How does a small helical protein hold on to a surface that is part grease and part charge? This site, on a putative esterase from Dietzia timorensis, mixes methionine, valine and aromatic side chains with acidic and polar groups. A binder has to cover the former without stranding the latter away from water.

The target: MDDRVRQEFLEMTKNTENLGSTLGFEYVEAGPDSVVIDVPVTAKLHQPVGIVHGGVYAAIAEEVASVAGQTWLGDRGNVVGVNNNTDFLRSVSEGTLRAVGTPIHRGRSQQLWRVEISDASGRVLATSQVRLANLTPKA

The starting binder, with two helices at the interface: MTSAELARLARKLMRQIREARREYNRIRASGDDSDGAQERLAELALNMQGAWYALQGAATQLERNRRRRERRRRQ

Modelled complex:
């Protein structure tokens, strides 16, 4: 049963090109209270001198928060991004990035998520706050 | 959520994405560039985005549940 759903999801992902698959986001855990992804560092993620481009961290944070916020919101509406504030703390050129999203605030109209991105040793490379708006359907 | 509930949700979300994509593509192919058509396209895009994020969540939870079941069987 779940193998069939898994295969159908993978096929749909293949037919829907998106930034997450392009940058190599690998989901580890996803729930209403936490999302974790791994992102293997490849040359595609580098800025020209060979360290991970700062924009990659912001893209990771946006994805993590959007999935987490939508999972929490469920069928009550749709999330959209409003603001992404990402602070870059350390650089790396290789390895795997791990991003962990946890909630700061989840309200009727808005959500705020913290995303921390670390290397394999647990050293924090970037930290973000991502604000989402909850758009509810009209009756 | 149970694995059965997550699988049902994932199938529902995939159907919703396919249906919204078909209508989106139909409007685009029609050449209708009225304000009403643009508003409908934006609504469909928003709904597809929400469904995609929810589907990613459900699919990841399903995979985690499968891996936990497999680890228990190996003990």
């Amino acid at each position: 049963m779940d193998d069939r759903v898994r295969q159908e999801f993978l096929e749909m992902t293949k037919n829907t090109e998106n930034l997450g698959s392009t940058l190599g986001f690998e989901y580890v855990e996803a729930g209403p209270d936490s999302v974790v992804i791994d992102v293997p560092v490849t040359a595609k993620l580098h800025q020209p001198v060979g360290i991970v481009h700062g924009g990659v961290y912001a893209a990771i944070a946006e994805e993590v928060a959007s999935v987490a916020g939508q999972t929490w919101l469920g069928d009550r509406g749709n999330v959209v991004g409003v603001n992404n504030n990402t602070d870059f703390l350390r650089s790396v050129s290789e390895g795997t990035l791990r991003a962990v999203g946890t909630p700061i605030h989840r309200g009727r109209s808005q959500q705020l998520w913290r995303v921390e991105i670390s290397d394999a040793s647990g050293r924090v490379l970037a930290t973000s706050q991502v604000r989402l708006a909850n758009l509810t359907p009209k009756a | 959520m149970t694995s059965a509930e997550l699988a049902r949700l994932a199938r529902k979300l995939m159907r919703q994405i396919r249906e919204a994509r078909r209508e989106y593509n139909r409007i685009r192919a029609s050449g209708d560039d009225s304000d009403g058509a643009q508003e409908r396209l934006a609504e469909l895009a928003l709904n597809m985005q929400g469904a995609w994020y929810a589907l990613q969540g459900a699919a990841t939870q399903l995979e985690r549940n499968r891996r936990r079941r497999e680890r228990r069987r190996r003990q």

Every structure and binding effect here comes from computation, not measurement. Each design adds mutations to the incumbent, the best binder so far, and is judged against it.

## Positions 53 and 56

We begin on the binder's second helix, with alanine in place of Tyr53 and tryptophan in place of Gln56. The design comes out far behind in the prediction. Tyr53 normally lies against the target's Ser66, Val67 and Gln70, and Gln56 against its Tyr27 and Val67. Now the binder cannot be placed reliably, and we cannot separate the two mutations' effects.

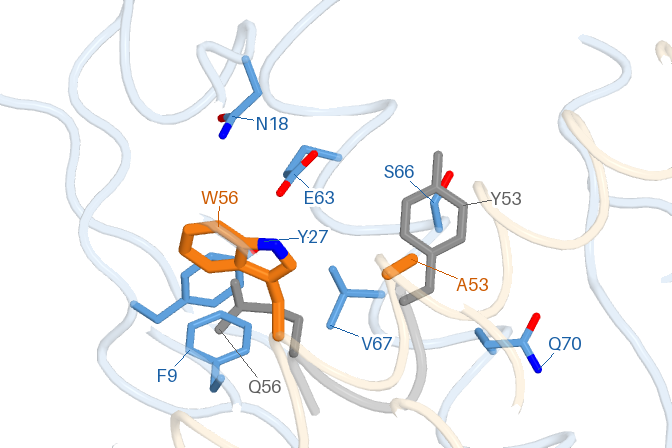
Alanine in place of Tyr53 and tryptophan in place of Gln56 near target Tyr27, Ser66, Val67 and Gln70, with old side chains gray, new ones orange and target residues blue. Dashes in these pictures mark polar contacts in a single prediction; the text follows the consensus of the predictions, so the two can differ.

## Positions 16 and 57

Arginine in place of Gln16, with alanine in place of Gly57, is predicted to be helpful, and this design becomes the incumbent. Neither residue at position 16 holds a steady contact here. Gly57 only grazes the target, whereas alanine rests against its Ala30 and Thr71. A methyl group that fills a gap and favors a helix is a plausible explanation, though neither mutation is tested alone.

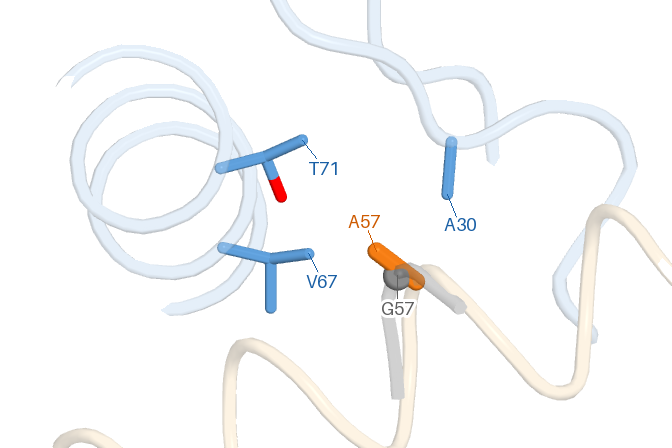
Alanine in place of Gly57, beside target Ala30, Val67 and Thr71.

## Methionine at 53

With methionine in place of Tyr53, the prediction comes out about level, and the incumbent stays. Methionine meets the same target residues as tyrosine: Ser66, Val67, Gln70 and Val79. Apparently a flexible, nonpolar chain can stand in for the ring.

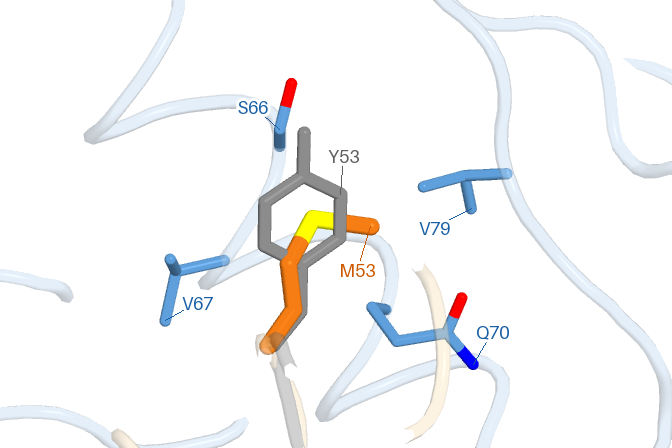
Methionine in place of Tyr53, among target Ser66, Val67, Gln70 and Val79.

## Leucine at 53

Leucine in place of Tyr53 is predicted to be harmless, without displacing the incumbent. It loses the target's Val79 but keeps Ser66, Val67 and Gln70, which suggests that covering this patch is enough.

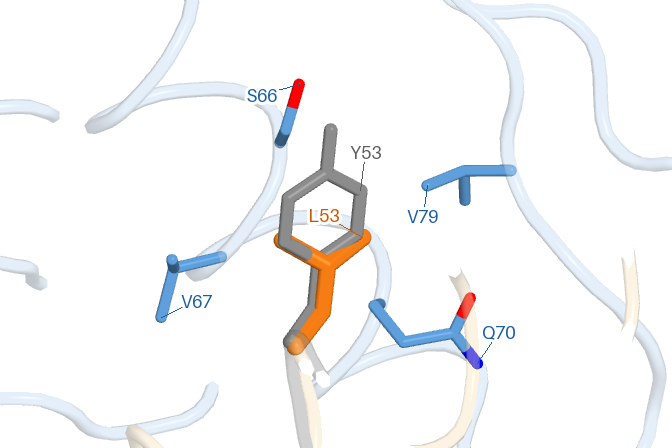
Leucine in place of Tyr53, with target Ser66, Val67, Gln70 and Val79.

## Positions 11 and 60

Next come lysine in place of Arg11 and serine in place of Thr60. The pair is predicted to be harmful and is dropped. Lysine still touches the target's Val5, but serine only brushes Tyr27, Glu29 and Ala30, the strand residues that threonine sits against. Threonine's missing methyl group is the likelier cause, although lysine may contribute.

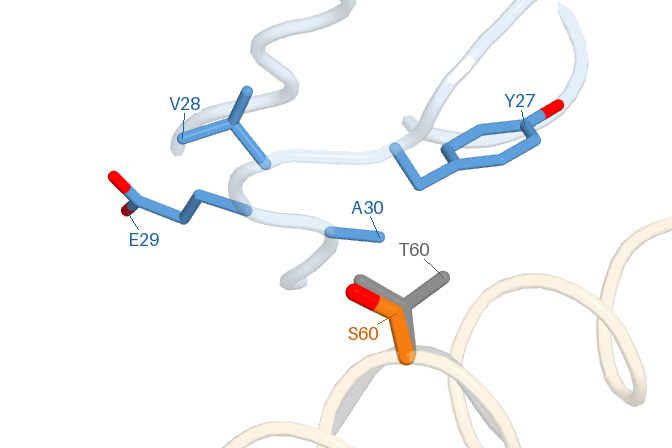
Serine in place of Thr60, facing target Tyr27, Val28, Glu29 and Ala30.

## Tryptophan at 56

On its own, tryptophan in place of Gln56 comes out far behind in the prediction and is discarded. Glutamine touches the target's Tyr27, and tryptophan adds Phe9 and Thr13, so extra contact is no guarantee of improvement. Perhaps the rigid ring is too bulky to let the helix settle. This mutation could also account for the first design's result.

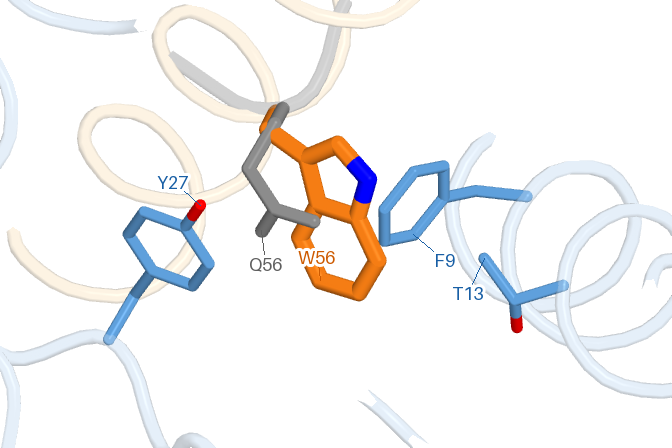
Tryptophan in place of Gln56, near target Phe9, Thr13 and Tyr27.

## Methionine at 59

Methionine in place of Ala59 comes out ahead in the prediction and is carried forward. Alanine reaches only the target's Phe9, while methionine extends to Val5 and Arg6 on the same helix. Its long, pliable chain probably buries nonpolar surface that alanine leaves open.

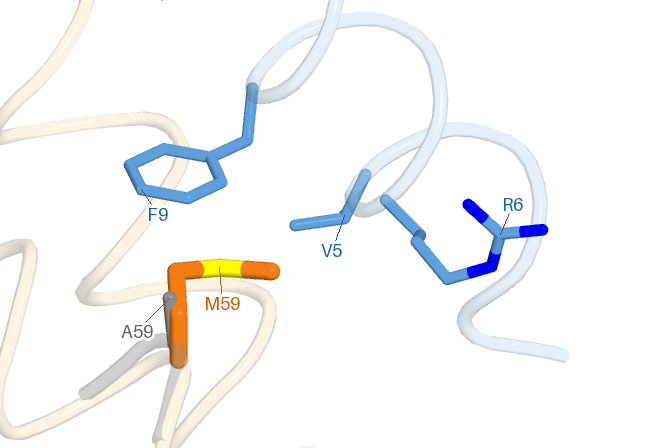
Methionine in place of Ala59, alongside target Val5, Arg6 and Phe9.

## Aspartate at 53

Putting aspartate in place of Tyr53 is predicted to be harmful, so tyrosine remains. Aspartate makes a hydrogen bond to the target's Ser66 and still touches Val67 and Gln70, though not Val79. Since leucine also loses Val79 and is tolerated, the likely cost is pulling a charge out of water into a spot that suits nonpolar groups.

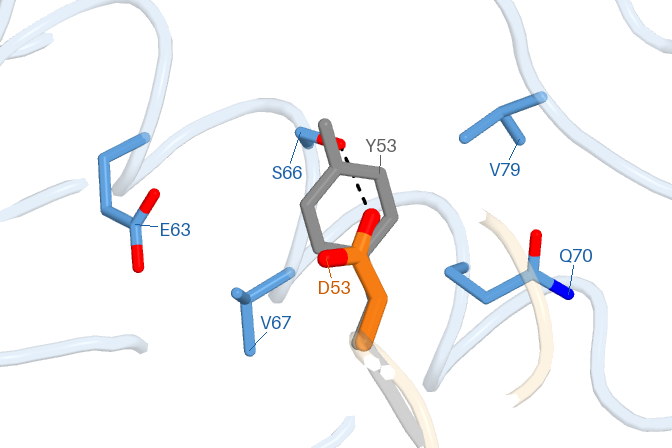
Aspartate in place of Tyr53, with target Glu63, Ser66, Val67, Gln70 and Val79.

## Positions 52 and 59

With leucine in place of both Trp52 and Met59, the design comes out behind in the prediction and is set aside. Trp52 covers the target's Met12, Thr13 and Thr16, where leucine finds no lasting contact. Leu59 keeps the target's Phe9 but gives up Val5 and Arg6. Both mutations reduce coverage of that end of the target, and either could be responsible.

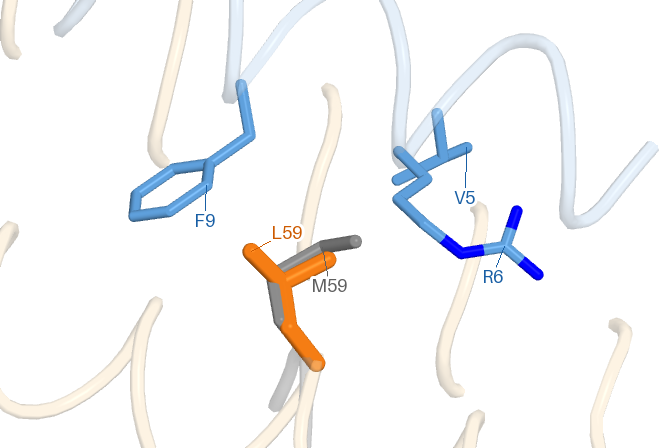
Leucine in place of Met59, near target Val5, Arg6 and Phe9.

## Tryptophan at 54

Tryptophan in place of Ala54 is predicted to be helpful, giving us a new incumbent. Alanine scarcely reaches the target's Gln70. Tryptophan lies across Thr71, Gly74 and Asp75, where a target helix gives way to a loop, and binder Lys12 gains a salt bridge to Asp75. The ring seems to find room here and widen the interface.

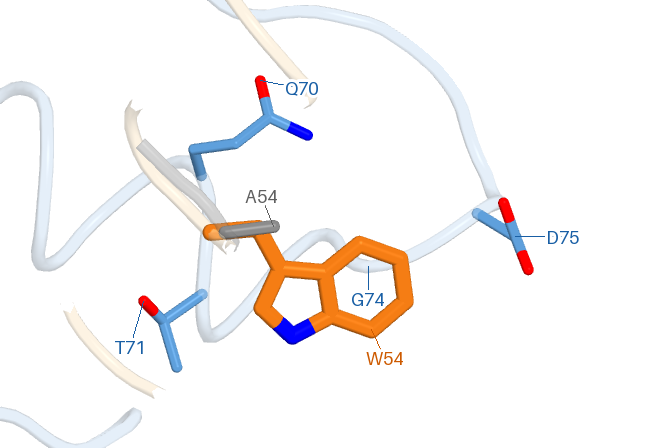
Tryptophan in place of Ala54, with target Gln70, Thr71, Gly74 and Asp75.

## Aspartate at 43

Aspartate in place of Glu43 leaves the prediction about even and is not kept. Glutamate has no steady partner, whereas aspartate forms a salt bridge with the target's Lys138. An ion pair on a loop may gain little over what water already offers.

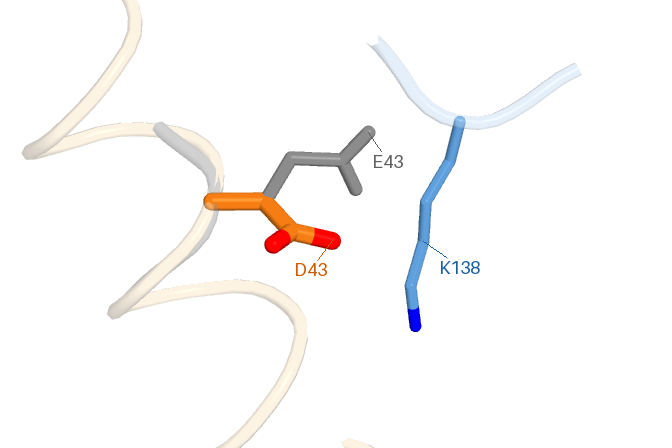
Aspartate in place of Glu43, beside target Lys138.

## Isoleucine at 47

Isoleucine in place of Asn47 is predicted to be harmless, and the incumbent stands. The hydrogen bond to the target's Asn78 disappears, leaving only a glancing touch. That bond appears dispensable.

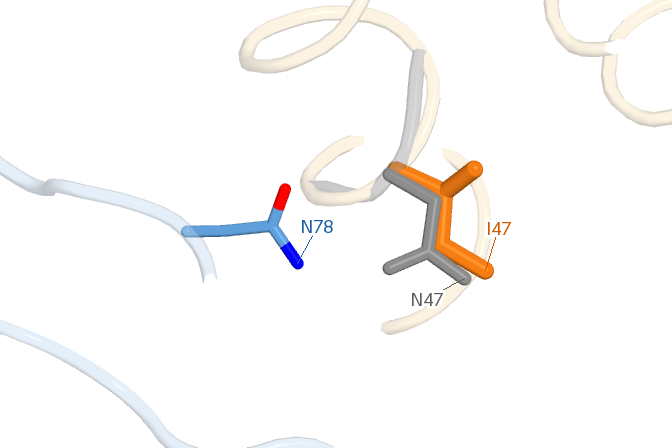
Isoleucine in place of Asn47, next to target Asn78.

## Isoleucine at 46

For isoleucine in place of Leu46, the predicted effect is neutral, so leucine stays. Both meet the target's Asn78 and Leu135, and isoleucine adds Val80. This patch seems to accept either branching pattern.

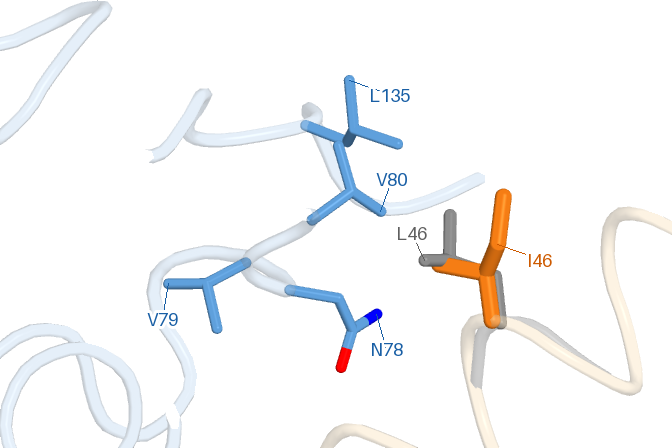
Isoleucine in place of Leu46, with target Asn78, Val79, Val80 and Leu135.

## Aspartate at 19

On the binder's first helix, aspartate in place of Glu19 comes out level in the prediction and is not adopted. Neither acid engages the target steadily, so there is presumably little to gain or lose.

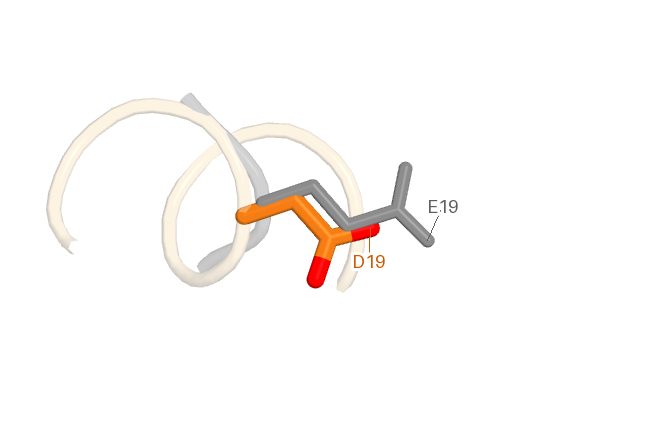
Aspartate in place of Glu19, with no target residue close enough to draw.

## Leucine at 53, isoleucine at 56

Leucine in place of Tyr53, together with isoleucine in place of Gln56, is predicted to be harmless but is not retained. Leucine preserves the contacts with the target's Ser66, Val67 and Gln70. Isoleucine keeps its Tyr27 and adds Val67. Position 56 thus accepts a compact nonpolar group, consistent with bulk being tryptophan's problem.

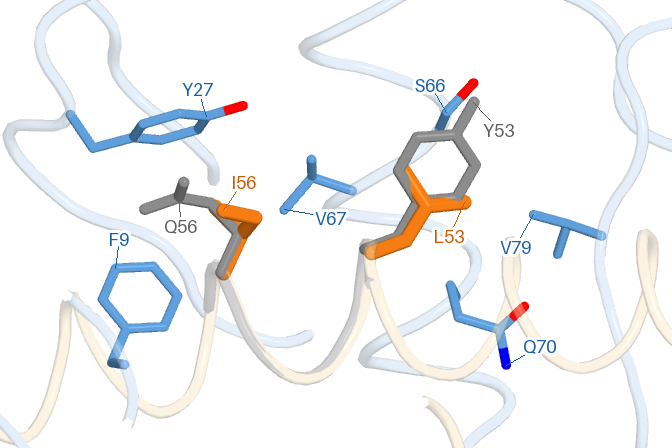
Leucine in place of Tyr53 and isoleucine in place of Gln56, near target Tyr27, Ser66, Val67 and Gln70.

## Positions 4 and 56

Proline in place of Ala4, with isoleucine in place of Gln56, makes little predicted difference, and the incumbent holds. Isoleucine touches the target's Tyr27 as glutamine does, and neither residue at position 4 has a steady contact. Proline probably does little damage so near the start of a helix.

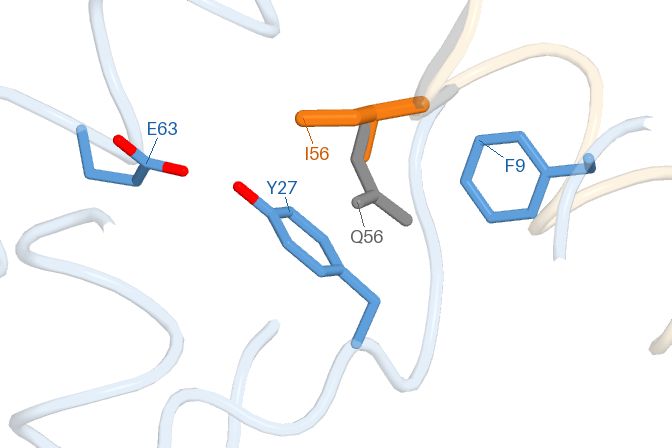
Isoleucine in place of Gln56, with target Phe9, Tyr27 and Glu63.

## What the target asks for

The best design carries Arg16, Trp54, Ala57 and Met59. It comes out far ahead of the start in the prediction, with a confidently modelled interface in which Arg16 now joins Lys12 in pairing with the target's Asp75.

Its sequence: MTSAELARLARKLMRRIREARREYNRIRASGDDSDGAQERLAELALNMQGAWYWLQAAMTQLERNRRRRERRRRQ

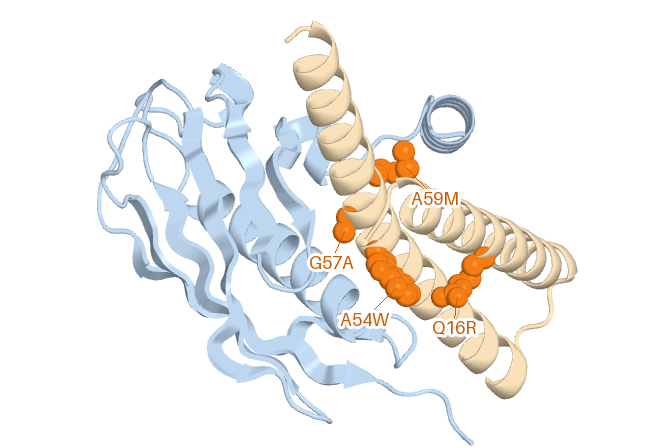
The final complex, with the target pale blue, the binder pale orange and side chains that differ from the start as orange spheres.

The predictions favor close nonpolar packing along the binder's second helix: methionine at 59 against the target's Val5, Arg6 and Phe9, tryptophan at 54 over its Thr71 to Asp75 region, and tyrosine, methionine or leucine at 53. On evidence from paired mutations, they also favor tryptophan at 52, alanine at 57 and threonine at 60. Position 56 takes a moderately sized glutamine or isoleucine, and 46 takes leucine or isoleucine.

Around this core, binder Met14 and Leu55 rest on the target's Phe9, while Arg18 and Arg64 pair with its Glu8 and Glu29, though none of these is tested. Adding a salt bridge at 43 or removing a hydrogen bond at 47 changes little. The predictions warn against tryptophan at 56, aspartate at 53 and, more tentatively, smaller side chains at 52, 59 and 60.